# Side-chain requirements for a nanobody against a Streptomyces muconolactone isomerase domain

The surface covered by the nanobody combines a helical face, parts of a β-sheet and neighbouring loops, and it mixes aliphatic side chains with polar and charged ones. It belongs to a muconolactone isomerase domain-containing protein from Streptomyces.

Target sequence: MSQPPKTSVLAVFATTPHTTEDDIAKVVGAELAHVKELVDAGVIDRGYHRTDRRGAVLLVNAETTDAAKEILDDLPAVKAGVIELASIIPLVPLPLPQG

Starting nanobody (VHH): QVQLVESGGGSVQAGGSLRLSCAASGNTDIIYIMGWFRQAPGKEREGVAALSTILGSTYYADSVKGRFTVSLDNAKNTVYLQMNSLKPEDTALYYCAASSDYWIPITIDPSDYNYWGQGTQVTVSA

Modelled complex:
Amino acid sequence: MSQPPKTSVLAVFATTPHTTEDDIAKVVGAELAHVKELVDAGVIDRGYHRTDRRGAVLLVNAETTDAAKEILDDLPAVKAGVIELASIIPLVPLPLPQG
Amino acid sequence: QVQLVESGGGSVQAGGSLRLSCAASGNTDIIYIMGWFRQAPGKEREGVAALSTILGSTYYADSVKGRFTVSLDNAKNTVYLQMNSLKPEDTALYYCAASSDYWIPITIDPSDYNYWGQGTQVTVSA
């Protein structure tokens, strides 16, 4: 019997317009602590720097985009208006051919 | 509330070596990248080397690759710049800098750094 595919959520962040390095410095300590809690809890699976602009991409273990947004809206950098969610995409695994 | 204090500058003949140190104090938990920059008289400040405090990865300007090595002692919150095979064109005021920007990859662009030391002079004579 097959199981339904596990849902993940890809969250694409960008720093907000006019965010300064001083704005970042004020929140980064709290942000790292909160992100660590989510990683330890298995909520955040992976994180990436963006090379197209300042920001991040997170892969979140959540059933729906609404559930992921509730988690991500609680991030200190989001609450402070330093970073914003630019895109949120629900995902299921894509089987890849093995070599 | 991060303070950076450089040391180890001085005068040396071409071909010589110097080791710079940068001690970080204050709220060092927010430091994500540490870098070395230099400014010669009449020139713009330029990046020399950088190190990620989390990943340990390094990045070097082309002009110093193979001659300079950046390293970190986490227990002392101190970054080092080992400068070998020094040339007269390496003469400059050398700055330690730090970035708390969690949302960028490693860089030697001075605009990405928000904490700066006062600098230590390196003079290389022919």
């Amino acid at each position: 019997m097959s199981q339904p595919p596990k849902t993940s959520v890809l969250a694409v962040f960008a720093t907000t317009p006019h965010t300064t390095e001083d704005d970042i410095a004020k929140v980064v300590g709290a942000e790292l602590a909160h992100v660590k809690e989510l990683v330890d809890a298995g909520v955040i699976d992976r994180g990436y720097h963006r090379t197209d602009r300042r920001g991040a991409v997170l892969l979140v273990n959540a059933e729906t985009t609404d559930a992921a947004k509730e988690i991500l809206d609680d991030l200190p950098a989001v609450k402070a208006g330093v970073i914003e969610l630019a895109s949120i995409i629900p995902l299921v695994p894509l089987p890849l051919p093995q070599g | 509330q991060v303070q950076l204090v450089e040391s180890g500058g001085g005068s040396v003949q071409a071909g010589g070596s110097l080791r710079l140190s940068c001690a970080a104090s204050g709220n060092t938990d927010i430091i994500y990248i540490m870098g070395w920059f230099r400014q010669a008289p009449g020139k713009e400040r330029e990046g020399v080397a950088a190190l990620s405090t989390i990943l340990g990865s390094t990045y070097y300007a082309d002009s110093v690759k193979g001659r300079f090595t950046v390293s970190l002692d986490n227990a002392k919150n101190t970054v080092y710049l080992q400068m070998n095979s020094l040339k007269p064109e390496d003469t400059a005021l050398y700055y330690c800098a730090a970035s708390s920007d969690y949302w960028i990859p490693i860089t030697i662009d001075p605009s990405d750094y928000n904490y700066w030391g006062q600098g230590t002079q390196v003079t290389v004579s022919a």

Numbering runs sequentially along each chain, without an antibody scheme. On the target, Glu21, Ile24, Ala25, Val28, Gly29, Glu31 and Leu32 are helical; Thr15, Gly55 and Ile83 lie in strands; and His49 and Arg54 lie in loops.

All structures and effects on binding are computed, not measured. Each candidate is made from, and compared with, the best design so far, called the parent.

## 1. W103N and Y113H

Swapping two CDR3 aromatics, W103N and Y113H, is predicted to be damaging. Both new side chains are smaller and more polar, so lost hydrophobic surface is a possible cause. However, neither the parent nor the candidate can be placed reliably on the target, and the two effects cannot be separated.

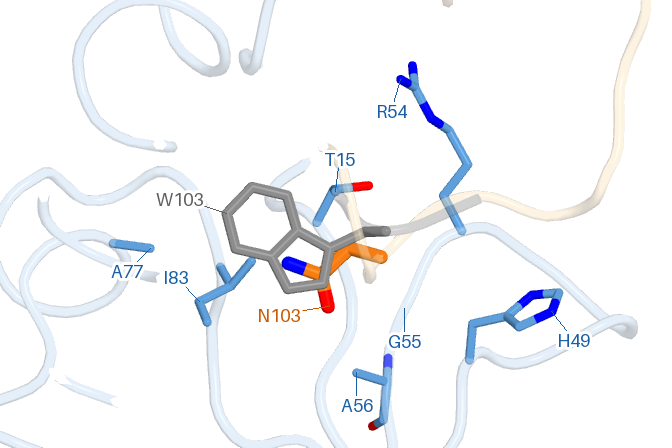
W103N, with the old side chain gray, the new one orange and target residues blue, including Thr15, Gly55 and Ile83. These views use one predicted model apiece and draw its polar contacts as dashes; the description keeps to bonds found in a majority of the models.

## 2. Y102F

The CDR3 swap Y102F gives a poorer predicted binder. It keeps the ring and removes only the hydroxyl. With the binding geometry uncertain before and after, no particular contact accounts for the decline.

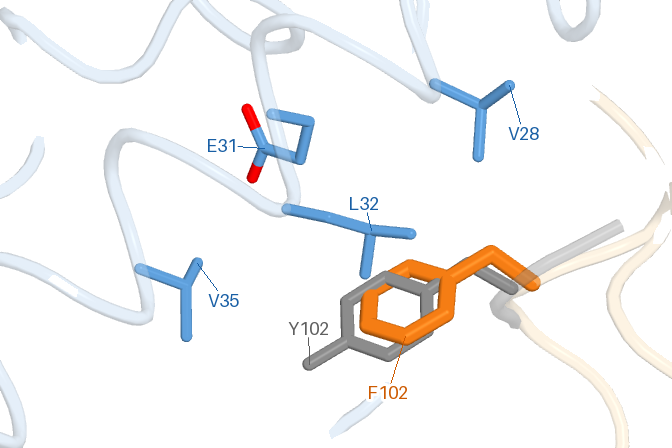
Y102F beside target Val28, Glu31, Leu32 and Val35.

## 3. Y102M and P105D

Together, Y102M and P105D are disfavored by the calculation. In CDR3, a flexible thioether replaces a ring and a carboxylate replaces a backbone-restraining proline. No dependable complex emerges to show which change matters.

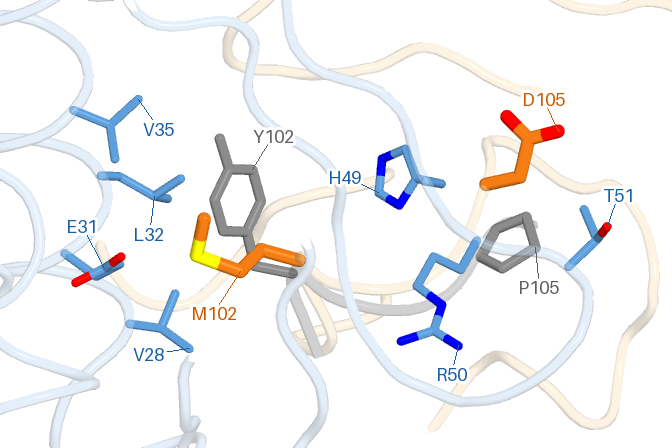
Y102M and P105D with target residues including Val28, Leu32, His49 and Arg50.

## 4. S111N

S111N, which exchanges one polar CDR3 residue for another, is predicted to be tolerated, without gain. The asparagine makes no lasting contact with the target, consistent with a neutral result. The starting design remains the parent.

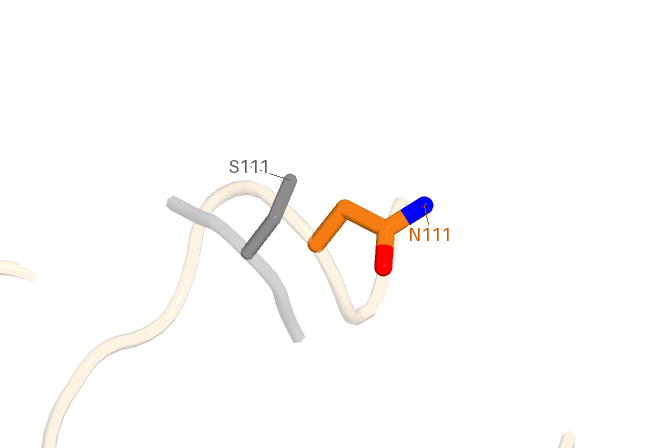
S111N, with no target residue near enough to draw.

## 5. L55G

In CDR2, L55G is predicted to be advantageous, and this candidate becomes the parent. The binder's new Gly55 has no persistent partner on the target, so direct contacts do not explain the gain. Removing leucine may relieve crowding, or glycine may permit a more suitable loop shape.

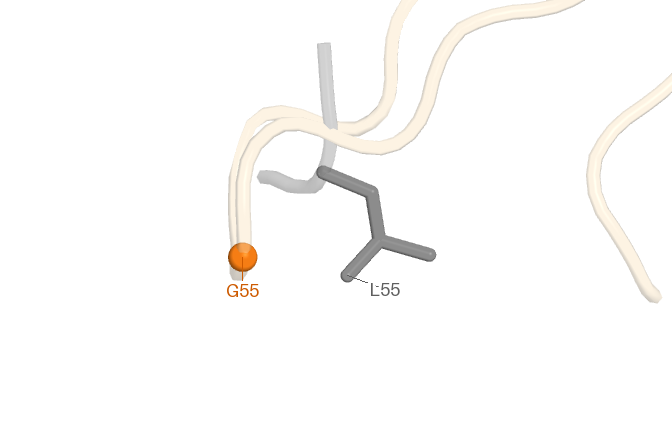
L55G, with no target residue within drawing range.

## 6. N114S

With the CDR3 swap N114S, the candidate is expected to be a stronger binder. The parent's Asn114 rests against target Glu21, whereas serine forms a hydrogen bond with it. The shorter side chain plausibly places its hydroxyl at a good distance from this acidic residue. The swap is carried forward.

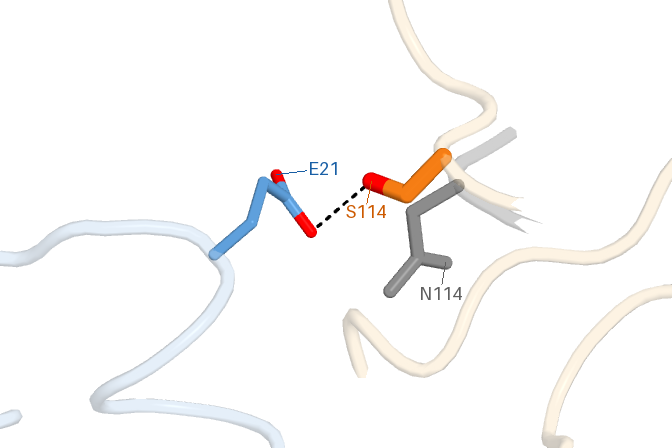
N114S beside target Glu21.

## 7. I30N and Y115F

Combining I30N in CDR1 with Y115F in CDR3 yields a poorer predicted binder. Binder Ile30 lies against target Ala25 and Val28. Asparagine keeps these contacts and adds hydrogen bonds to the target backbone at Ala25 and Gly29, while Phe115 loses the tyrosine's glancing contact with Ala25. Binder Ser100 and Tyr102 also gain packing on the helix.

The added contacts thus bring no net benefit. Burying an amide on a nonpolar patch may cost more than its hydrogen bonds return, although Y115F could equally be responsible.

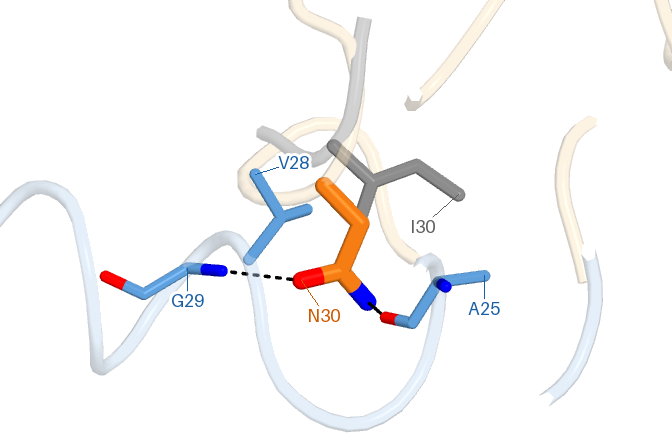
I30N against target Ala25, Val28 and Gly29.

## 8. S114G

S114G leaves predicted binding essentially unchanged. The serine's hydrogen bond to target Glu21 gives way to one from the glycine backbone, which suggests that either donor can serve. The parent keeps Ser114.

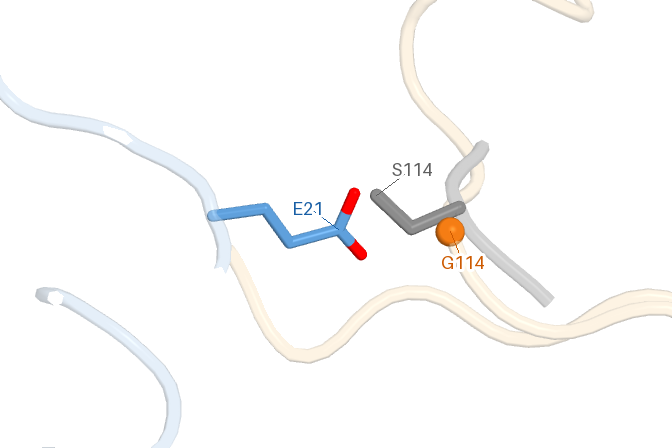
S114G next to target Glu21.

## 9. Y102Q

The Y102Q candidate is expected to be a weaker binder. In the parent, Tyr102 contacts target Glu31 and Leu32, and its backbone hydrogen-bonds to target His49. Glutamine reaches Val28 and Glu31 but loses Leu32 and the hydrogen bond. New packing by binder Tyr32 and Ser100 does not compensate, perhaps because an amide is poorly suited to lying among valine and leucine side chains.

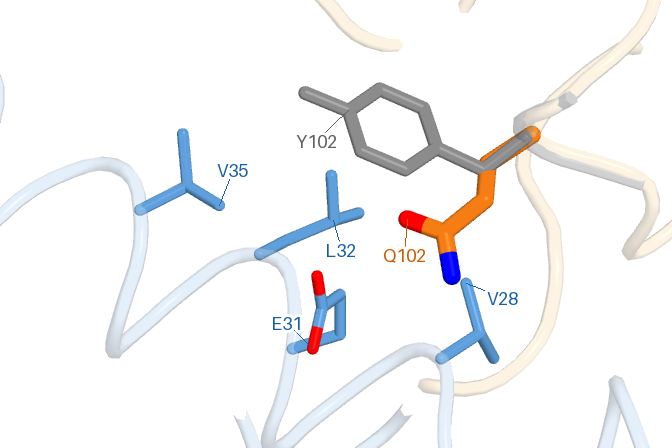
Y102Q among target Val28, Glu31, Leu32 and Val35.

## 10. Y102M and W103F

The pair Y102M and W103F is favored by the calculation, and both swaps enter the parent. Binder Met102 spans target Val28, Glu31 and Leu32. Phe103 retains the tryptophan's contacts with target Thr15, Ile24, Gly55 and Ile83, including a backbone-to-backbone hydrogen bond with Gly55, but gives up Glu31, Ala77 and Val82. Elsewhere, binder Tyr32 settles against target Leu32, while Ser99 and the Ser100 backbone gain hydrogen bonds to target Glu21.

Smaller hydrophobic side chains may let the whole loop seat better. Neither swap is tested alone, so the credit belongs to the pair.

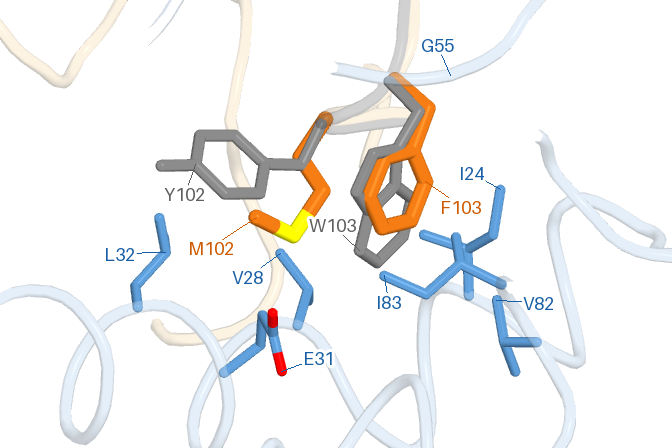
W103F and Y102M with target residues including Ile24, Val28, Leu32, Gly55 and Ile83.

## 11. S99R and P105S

S99R with P105S is predicted to be severely damaging. The parent's Ser99 hydrogen-bonds to target Glu21 and its Pro105 sits against target His49, whereas the candidate has no reliable binding orientation. Arginine might seem a natural partner for glutamate, but its bulk, the loss of proline's rigidity, or both may disrupt CDR3.

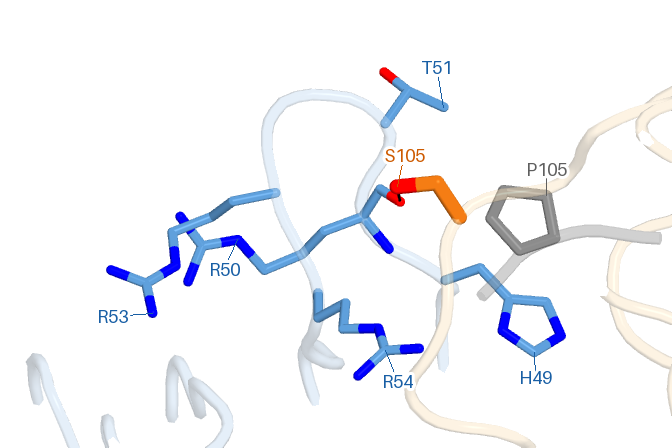
P105S near target His49, Arg50, Thr51, Arg53 and Arg54.

## 12. T28I

The CDR1 swap T28I is neither favored nor disfavored by the calculation, and it is not retained. Neither side chain engages the target consistently, so the added hydrophobic surface appears to go unused.

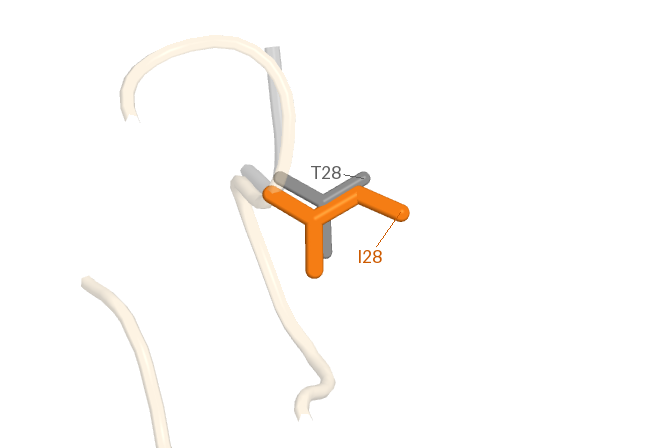
T28I, with no target residue close enough to show.

## 13. P105R

P105R alone produces a far poorer predicted binder. Proline's packing against target His49 gives way to a complex that cannot be modelled with confidence. Arginine may be repelled by nearby target Arg50 and Arg54. However, the candidates carrying aspartate or serine here also decline, albeit with second swaps, so loss of the compact, rigid proline is the simpler common explanation.

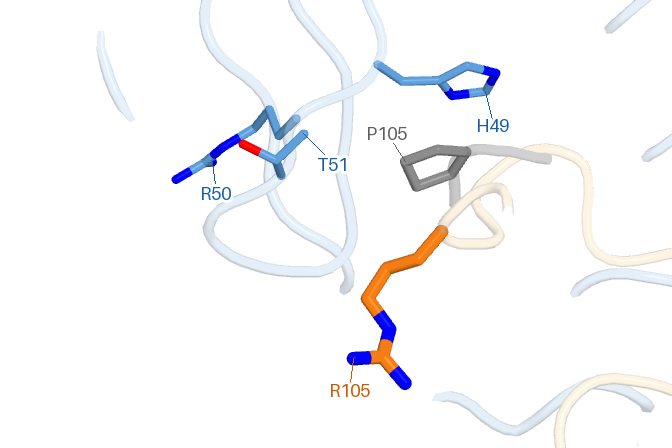
P105R laid onto the parent's pose, beside target His49, Arg50 and Thr51.

## 14. Y32L

Y32L, in CDR1, is predicted to be tolerated. The binder's tyrosine contacts target Leu32 and His49 and hydrogen-bonds to the latter, whereas leucine meets target Val28 instead. Binder Phe103 gains contact with target Arg54, and binder Ile30 loses target Ala25. These changes apparently balance, and the parent keeps its tyrosine.

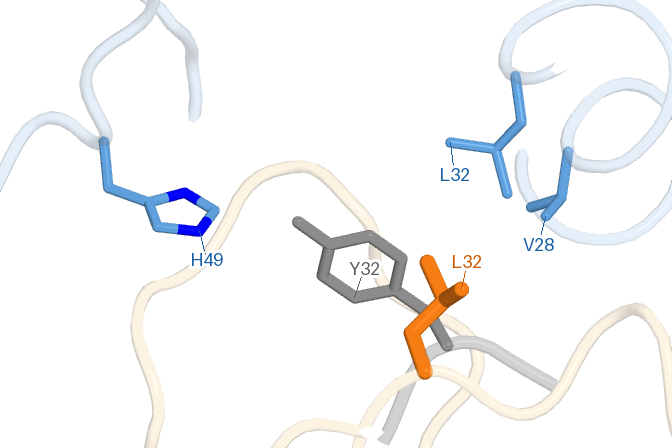
Y32L with target Val28, Leu32 and His49.

## 15. D29L and M102N

The candidate carrying D29L and M102N is expected to be a much weaker binder, and its placement on the target becomes uncertain. In the parent, CDR1 Asp29 only grazes target Val28 and Gly29, while Met102 lies across the helix. A short amide replacing methionine is the likelier cause, echoing Y102Q, but D29L cannot be excluded.

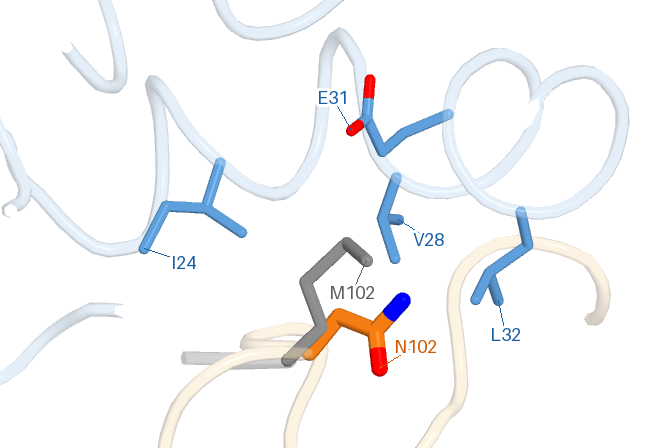
M102N superimposed on the parent's pose, with target Ile24, Val28, Glu31 and Leu32.

## 16. D29T and S52N

D29T in CDR1 and S52N in CDR2 together give a better predicted binder, and both are kept. Threonine brushes target Val28 and Gly29 just as aspartate does, and asparagine makes a marginal contact with target His49 that serine lacks. Such small differences do not explain the gain or assign it to either swap.

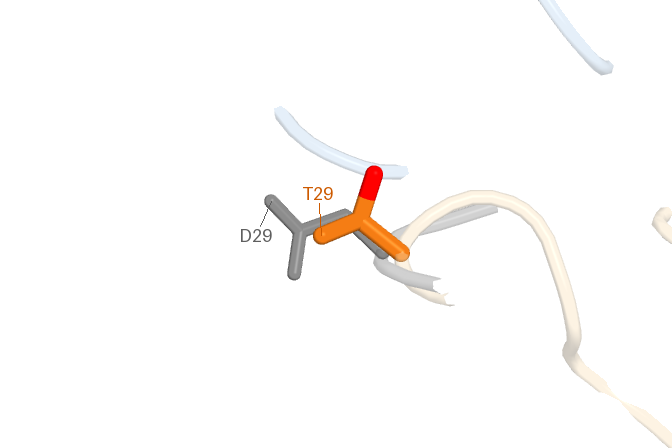
D29T, with no target residue near enough to be drawn.

## The best design and what the target favors

The overall best design carries D29T, S52N, L55G, Y102M, W103F and N114S. It is a far better predicted binder than the starting nanobody, with a confidently modelled interface.

Final sequence: QVQLVESGGGSVQAGGSLRLSCAASGNTTIIYIMGWFRQAPGKEREGVAALNTIGGSTYYADSVKGRFTVSLDNAKNTVYLQMNSLKPEDTALYYCAASSDMFIPITIDPSDYSYWGQGTQVTVSA

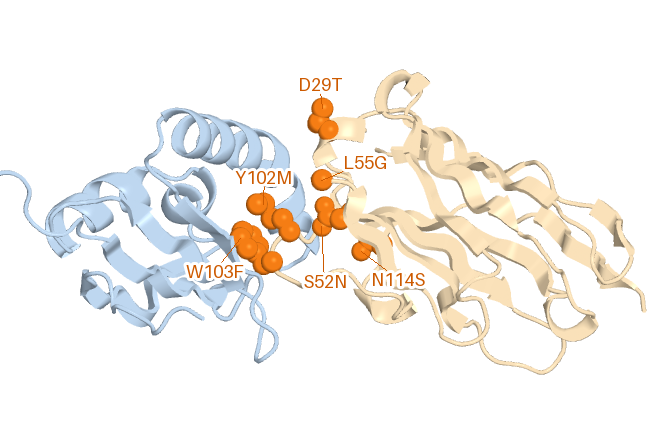
The final complex, with the target pale blue, the binder pale orange and side chains that differ from the start as orange spheres.

CDR3 carries most of the interface. The predictions favor a hydrophobic pair of moderate size: Met102 across target Val28, Glu31 and Leu32, and Phe103 against target Thr15, Ile24, Gly55 and Ile83. They also favor keeping Pro105 against target His49. Backbone hydrogen bonds from binder residues 102 to 104 fasten this segment to target His49 and Gly55. Around it, small donors at binder positions 99, 100 and 114 engage target Glu21, and binder Asp101 forms a salt bridge with target Arg54.

From the other loops, binder Ile30, Tyr32 and Ile54 supply nonpolar packing along the helix, with leucine also tolerated at position 32. Glycine is preferred to leucine at binder position 55, and Thr29 and Asn52 are favored as a pair.

The predictions argue against amides or phenylalanine at position 102 and against replacing Pro105. More tentatively, because the evidence comes from paired swaps, they disfavor arginine at position 99 and asparagine at positions 30 and 103.